# Fitting a Minibinder to a DUF262 Domain

A phenylalanine on a target loop offers its aromatic ring to the binder, in a site that also includes hydrophobic strands and charged side chains. The target is a bacterial DUF262 domain-containing protein, and the binder is a 65-residue pair of helices. All structures and outcomes here come from computing and comparing modelled interfaces, not from measurement.

Target sequence: MASNILPLKEQSIAEIYNGNQVTYEVPIYQRNYAWEDDEITALIQDVMMHTFKTGMQLRGTYFIGTLVSYHKGDQVYEVIDGQQRLTTINLVLSALGVPRQNKLTYRARKKSNETIKSIPLFNVDEKDNGIINGFDYARNAINKIVPEKDRESLKSIFRKMFILYITMYPRT

Starting binder: MTEEELKQKKKELVEKMMKRLQPVVEAYQDGKITLKEFKKKLDELDKEMKEEYRKIDDKYDEDNQ

Computed backbone of the complex, before any changes:
Amino acid sequence: MASNILPLKEQSIAEIYNGNQVTYEVPIYQRNYAWEDDEITALIQDVMMHTFKTGMQLRGTYFIGTLVSYHKGDQVYEVIDGQQRLTTINLVLSALGVPRQNKLTYRARKKSNETIKSIPLFNVDEKDNGIINGFDYARNAINKIVPEKDRESLKSIFRKMFILYITMYPRT
Amino acid sequence: MTEEELKQKKKELVEKMMKRLQPVVEAYQDGKITLKEFKKKLDELDKEMKEEYRKIDDKYDEDNQ
């Protein structure tokens, strides 16, 4: 039987974060946030190089990767794959001054959860240094690479990036 | 390459990627591959997709420089 229970669809970052009240949870079995300066810098450089000829506009669509989630029930989706990318995009948007996107949580990982909720002050007792370092790397890369005049456009570009979104459901 | 041709090529690439993803997702859901194997396969497909996207953009840029 052909299955429509595995919707594979393009989703922009804006649609993921601004959609209906859904929560993406990062489960305890995922590794900690681990992107380093080189990876974060390369992402920002790639986007800038991709768009500089078009005056900071995308050439159609921009693929950022896949997101795989498992629907746990209600509005809660467990992230199976793609958490590093989603976290990085959240950190870059935060460093650009976009309010924190509350859709990505680390509820099973208290240290990470409290750290990401505390951006940009990080005024929490127990810190996830990977997330703090990632924010600092994003901020520093933006300051080095992205002219002030282009930063509003860069916000728009990151929001328009798309992922291939895969939702898995419990078998019935 | 025109902008419309660019968009069509990207649409076709997405459709191709979705067709390749479907059996990998099904294999994982059916217990035929492990989570580690699933994530490795997803990573390989992501890299290939990104590379193909860049080739389309590069060709567009060459044609319109």

Each round mutates the parent sequence, meaning the best design so far.

## Round 1: K50F, R54M

Problem: On binder helix 2, Lys50 hydrogen-bonds to the target's Ile64 backbone near the like-charged Arg85, while Arg54 pairs with target Asp46. Would hydrophobic replacements help?

Solution: Predicted affinity falls. Phe50 meets target Phe63 and Met54 meets target His50, which probably fails to repay the lost polar bonds.

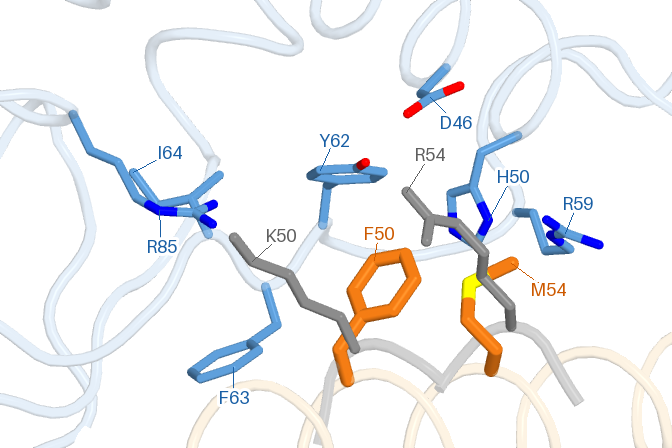
K50F and R54M, with old side chains gray, new ones orange, and target residues including Asp46, His50 and Phe63 blue. Dashes in these pictures mark polar contacts in a single prediction; the description keeps to bonds found in a majority of the models.

## Round 2: D46N, D57K

Problem: The binder's Asp46 bonds to target Thr66 and Arg85, and its Asp57 lies against target His50 and Arg59. What if helix 2 loses both acids?

Solution: The modelled interface improves, and this becomes the parent sequence. Asn46 keeps the Thr66 hydrogen bonds, Lys57 bonds to the His50 backbone, and binder Lys10 gains a salt bridge with target Glu10. These gains may outweigh the lost Arg85 bridge.

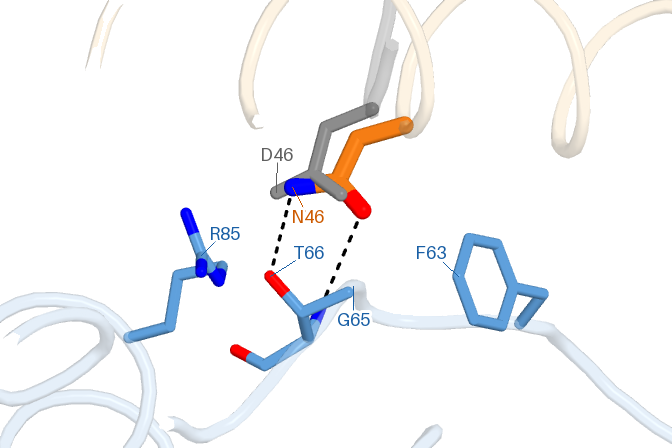
D46N beside target Gly65, Thr66 and Arg85.

## Round 3: V25I, M49F, R54V

Problem: Binder Val25 touches target Ile166 and Met168, Met49 rests on target Phe63, Phe162 and Leu164, and Arg54 now hydrogen-bonds to target His50. How do these mutations fare?

Solution: Predicted affinity rises, and all three are carried forward. Ile25 touches Met168, Val54 touches His50, and Phe49 keeps methionine's partners. A rigid ring may suit that aromatic patch, though no mutation is isolated.

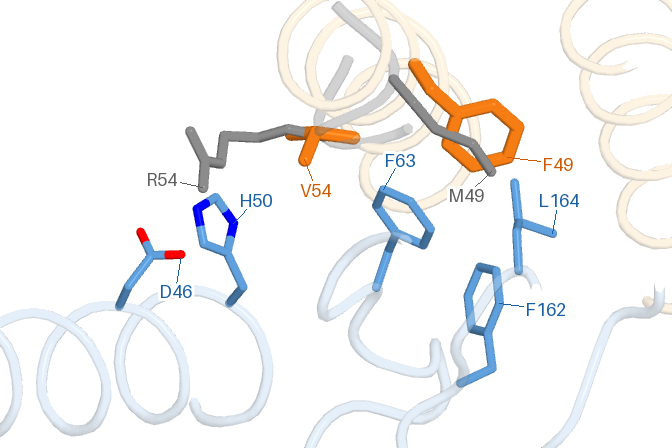
M49F and R54V with target His50, Phe63, Phe162 and Leu164.

## Round 4: Q29L, F49M

Problem: On helix 1, Gln29 hydrogen-bonds to the target's Tyr169 backbone, while binder Phe49 covers the aromatic patch. Can leucine and methionine serve?

Solution: The pair is expected to hurt. Leu29 touches target Ile5 and Met168 without the hydrogen bond, and Met49 misses target Phe162. Either loss could matter.

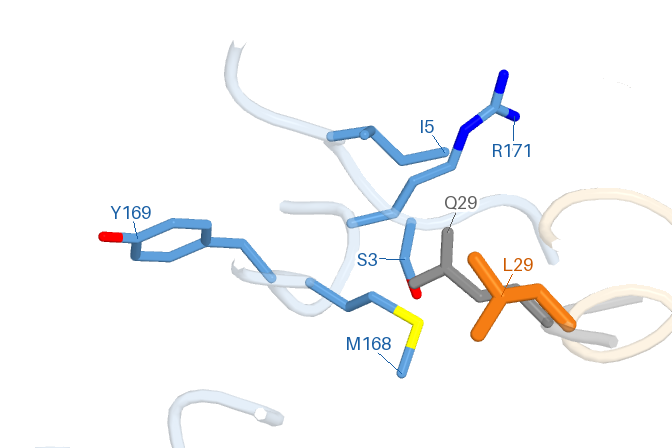
Q29L near target Ile5, Met168 and Tyr169.

## Round 5: Q29N, D61Q

Problem: Binder Gln29 bonds to target Tyr169, and Asp61, late in helix 2, bonds to the backbone of target Arg59 and Gly60. What do other polar residues do here?

Solution: The modelled interface deteriorates sharply. The binder shifts, Asn29 only grazes the target, and Gln61 finds no lasting partner. Loosening both ends together may be the cause.

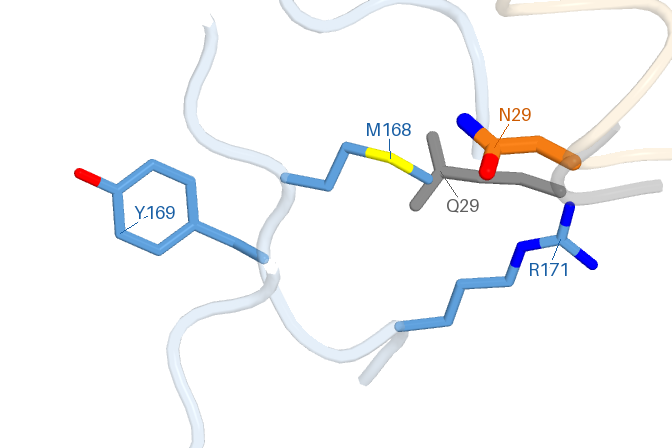
Q29N with target Met168, Tyr169 and Arg171.

## Round 6: K50L, V54W, K57R

Problem: Binder Lys50 now bonds to target Asp46 and Tyr62, while Val54 and Lys57 both contact target His50. Is this stretch open to remodelling?

Solution: The design is predicted to bind far worse. Leu50 retains only target Phe63, Trp54 lies against His50 and Tyr62, and Arg57 switches to the target's Arg59 backbone. Losing the lysines' polar bonds is a plausible cause.

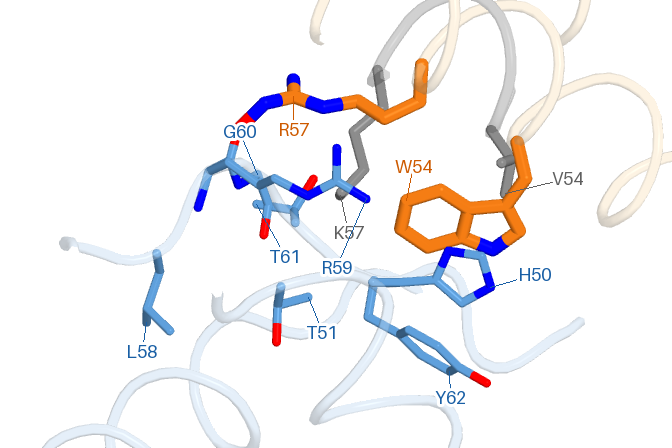
K57R and V54W near target His50, Arg59 and Tyr62.

## Round 7: K10L, K57R, Q65D

Problem: On helix 1, Lys10 pairs with target Glu10 and leans on target Phe162. Binder Lys57 bonds to target His50, and the terminal Gln65 brushes target Lys53. What follows from replacing them?

Solution: Predicted affinity drops steeply. The binder cannot be placed reliably, so no new contacts are available to explain why.

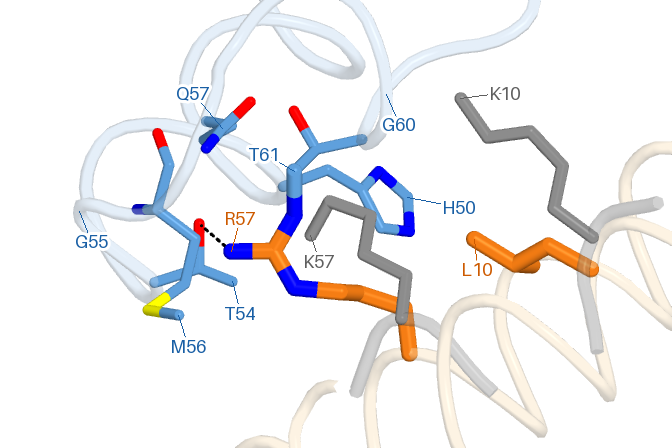
K57R and K10L, with target residues including His50, Gly60 and Thr61.

## Round 8: K10A, D30Q

Problem: Binder Lys10 and Asp30 form salt bridges with target Glu10 and Arg171, respectively. What does neutralizing both do?

Solution: It is expected to reduce affinity greatly. The binder's position is again uncertain, and the shared removal of Lys10 suggests that this residue helps anchor it.

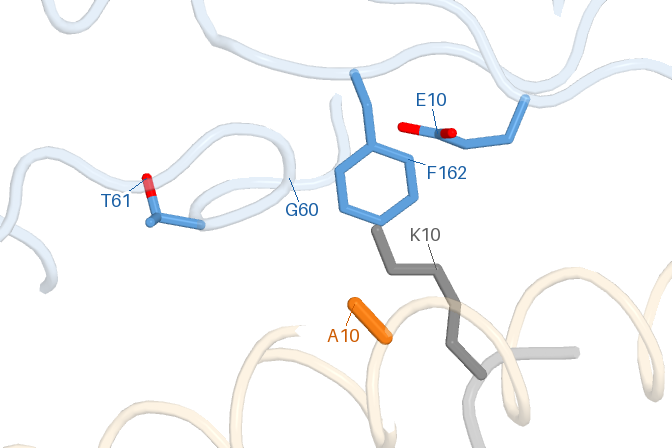
K10A with target Glu10, Thr61 and Phe162.

## Round 9: E26Y, K50E

Problem: On helix 1, Glu26 skims target Arg171, while binder Lys50 pairs with target Asp46. How do a new ring and a reversed charge fare?

Solution: They are expected to hurt badly. Tyr26 bonds to the backbone of target Asn4 and Ile5, but Glu50 puts a negative charge beside Asp46. Repulsion replacing attraction probably dominates.

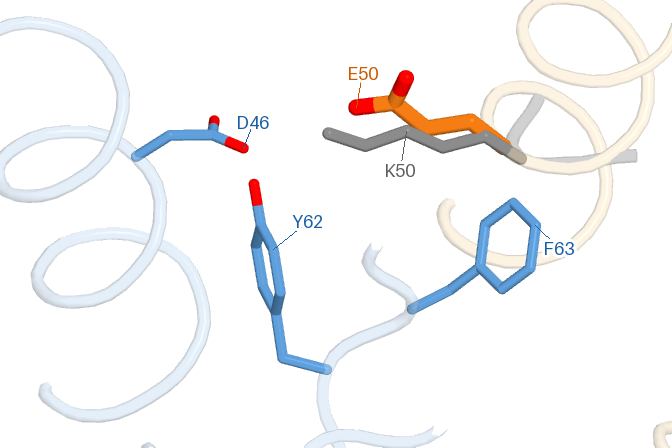
K50E beside target Asp46, Tyr62 and Phe63.

## Round 10: V14Y, F38R, K57M

Problem: Binder Val14 touches target Leu164, Phe38 covers target Val68 and Ile80, and Lys57 bonds to target His50. Would different chemistry suit these positions?

Solution: Predicted affinity falls a long way. Tyr14 bonds to target Glu10, which binder Lys10 releases. Arg38 bonds to the Ile80 backbone but leaves Val68, and Met57 hardly reaches the target. Any of these losses might contribute.

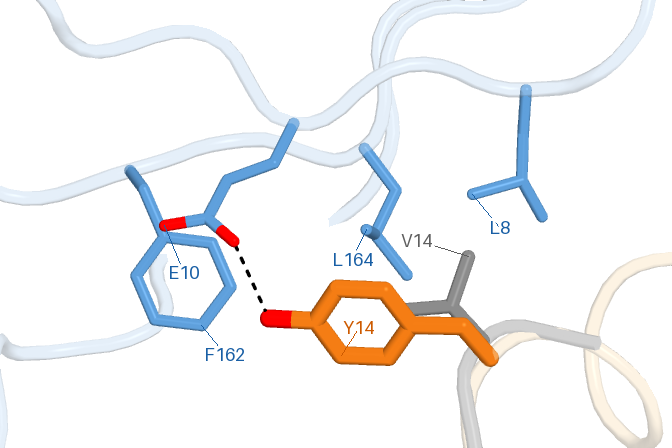
V14Y among target Leu8, Glu10 and Leu164.

## Round 11: E26A, D30E, D61N

Problem: Binder Glu26 skims target Arg171, Asp30 pairs with it, and Asp61 bonds to the target's Arg59 and Gly60 backbone. How much do these acids matter?

Solution: The modelled interface is about as good as before, and the parent sequence stays. Ala26 sits free and Glu30 loses the salt bridge, suggesting it is dispensable. Asn61 still bonds to Arg59.

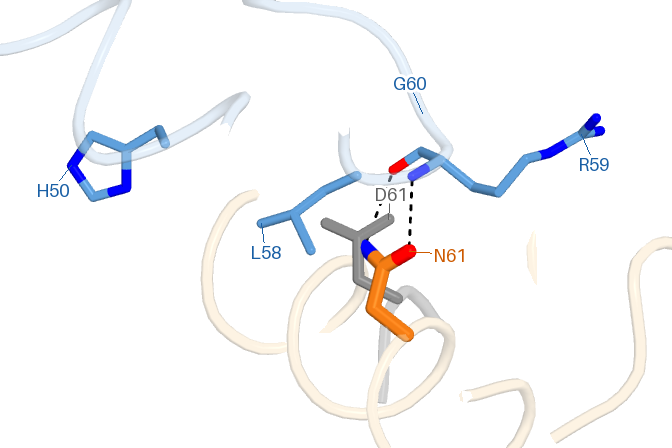
D61N beside target Leu58, Arg59 and Gly60.

## Round 12: I25V, Q29M, N46E

Problem: Binder Ile25 and Gln29 touch target Met168, and Asn46 hydrogen-bonds to target Thr66. What comes of changing all three?

Solution: Predicted affinity holds steady, so none is kept. Val25 and Met29 still reach Met168, while Glu46 keeps the Thr66 bonds and pairs with target Arg85. Packing lost around binder Leu35, Phe38 and Leu42 may offset any gain.

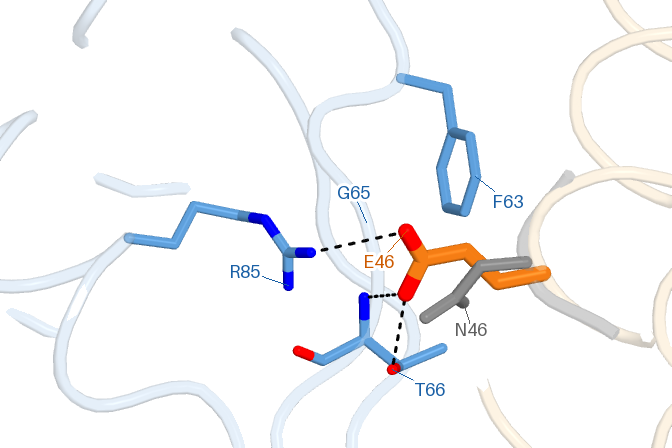
N46E with target Phe63, Thr66 and Arg85.

## Round 13: L21V, L35P

Problem: Binder Leu21 rests on target Ile166, and Leu35, early in helix 2, on target Tyr29. How do valine and proline compare?

Solution: Little change is expected, and the parent sequence remains. Val21 still reaches Ile166, while Pro35 leaves Tyr29. Proline is often tolerated in a helix's first turn, which may apply here.

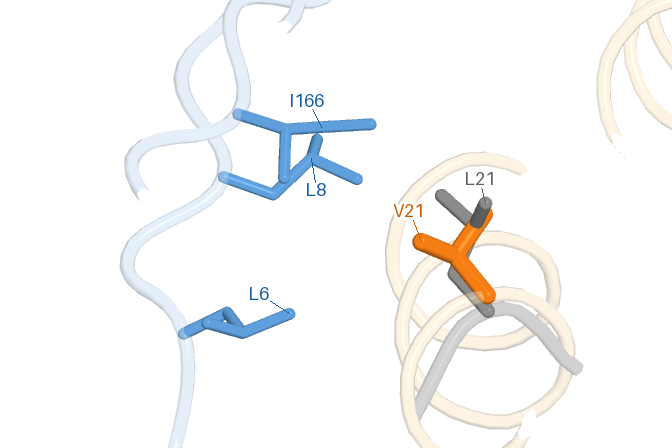
L21V near target Leu6, Leu8 and Ile166.

## Round 14: K10E, F49Y

Problem: Binder Lys10 pairs with target Glu10, and Phe49 sits on target Phe63, Phe162 and Leu164. What do a charge reversal and an added hydroxyl bring?

Solution: The modelled interface deteriorates severely. The new glutamate has no stable target contact, and Tyr49 loses Phe162. Charge repulsion and a polar group on a hydrophobic patch are both possible causes.

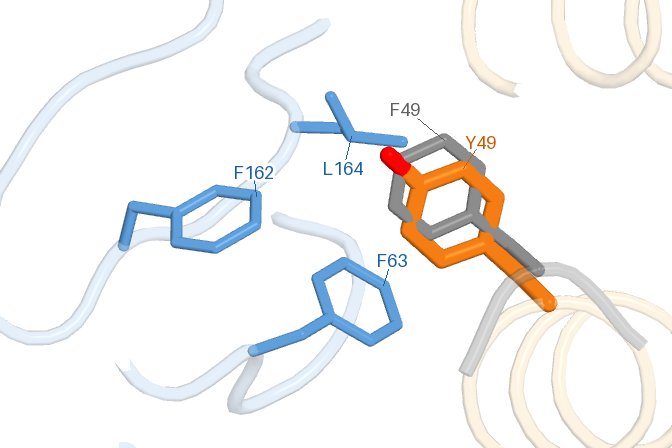
F49Y with target Phe63, Phe162 and Leu164.

## Round 15: E15D, L21M, D61Y

Problem: Binder Glu15 has no regular target partner, Leu21 touches target Ile166, and Asp61 bonds to target Arg59 and Gly60. Do these mutations shift the balance?

Solution: The design is predicted to bind about equally well and is not adopted. Asp15 stays free, Met21 adds target Thr66, and Tyr61 lies against Arg59 and Gly60. Packing may compensate for the lost hydrogen bonds.

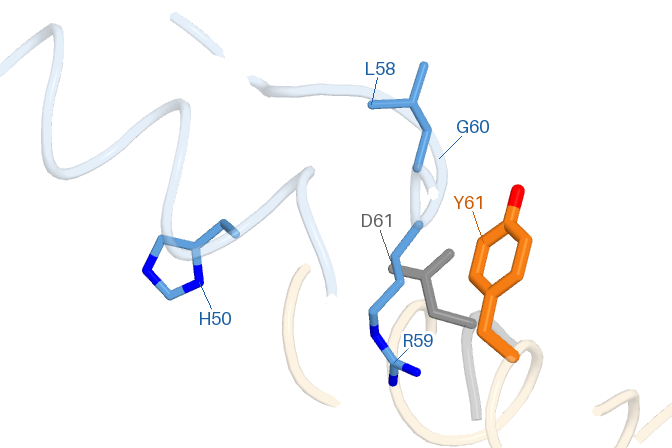
D61Y near target Leu58, Arg59 and Gly60.

## Round 16: K10R, Q29T

Problem: Binder Lys10 contacts target Glu10 and Phe162, and Gln29 bonds to target Tyr169. Can arginine and threonine stand in?

Solution: Predicted affinity is essentially unchanged, and the parent sequence stays. Arg10 keeps the salt bridge and bonds to target Thr61, while Thr29 makes only glancing contact. Position 10 seems to need a long, positive side chain.

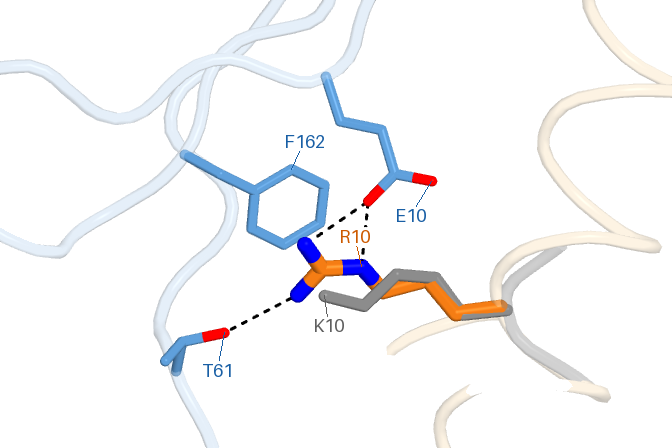
K10R with target Glu10, Thr61 and Phe162.

## Round 17: I25V, N46D

Problem: Binder Ile25 touches target Met168, and Asn46 bonds to target Thr66. What if both revert to their starting residues?

Solution: No real effect is expected, and neither reversion is kept. Both contacts survive, and the aspartate regains target Arg85. By inference, the earlier gains owe more to D57K and to M49F or R54V.

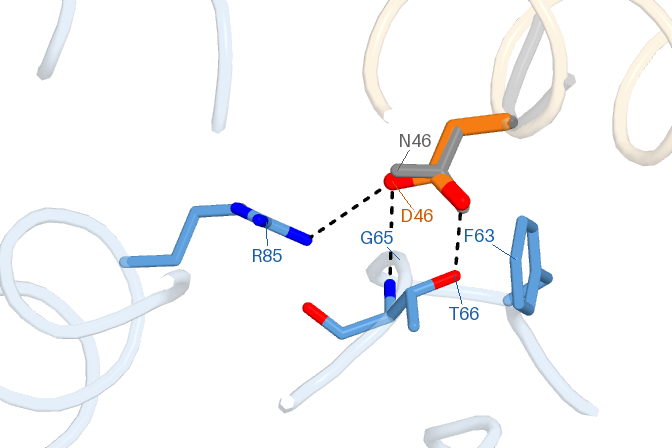
N46D beside target Gly65, Thr66 and Arg85.

## Round 18: Q22M, F49M

Problem: On helix 1, Gln22 brushes target Asn4, Ile5 and Leu6, while binder Phe49 covers the aromatic patch. How does methionine do at both?

Solution: The pair is expected to reduce affinity. Met22 has no lasting contact, and Met49 again misses target Phe162. Since Gln22 touches so little, the missing ring is the likelier cause.

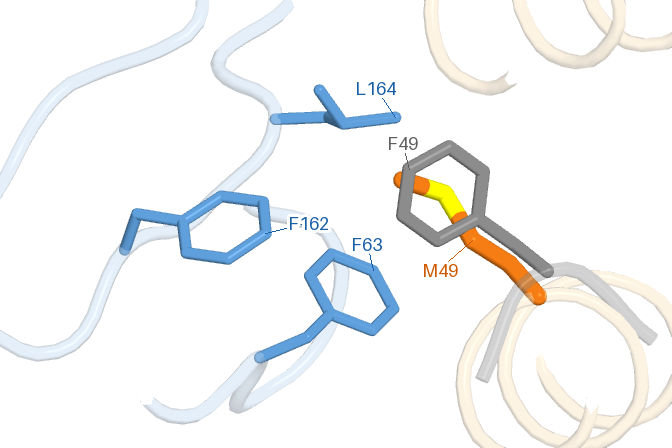
F49M with target Phe63, Phe162 and Leu164.

## What this target wants

The best design overall comes from round 3. It carries V25I, D46N, M49F, R54V and D57K, and is predicted to bind better than the start.

Final binder: MTEEELKQKKKELVEKMMKRLQPVIEAYQDGKITLKEFKKKLDELNKEFKEEYVKIKDKYDEDNQ

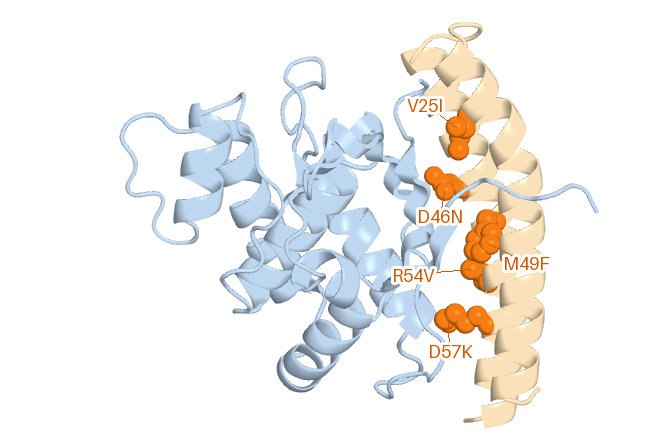
The final complex, with the target pale blue, the binder pale orange and the mutated side chains as orange spheres.

The predictions favor a hydrophobic centre flanked by positive charges, although mutations always come in groups, so individual roles are inferred. Binder position 49 does best with phenylalanine against target Phe63, Phe162 and Leu164. Position 10 favors lysine or arginine facing target Glu10. Lysine also suits position 50, beside target Asp46, and position 57, at the target's His50 backbone.

Binder position 46 accepts asparagine, aspartate or glutamate, each bonding to target Thr66, and positions 21 and 25 accept modest changes of hydrophobic side chain. Binder Phe38 and Tyr53 add aromatic packing, though their separate contributions are untested.

The predictions argue against neutral or acidic residues at binder positions 10 and 50, against replacing Phe49 or Lys57, and against giving up the backbone bonds made by positions 29 and 61 together.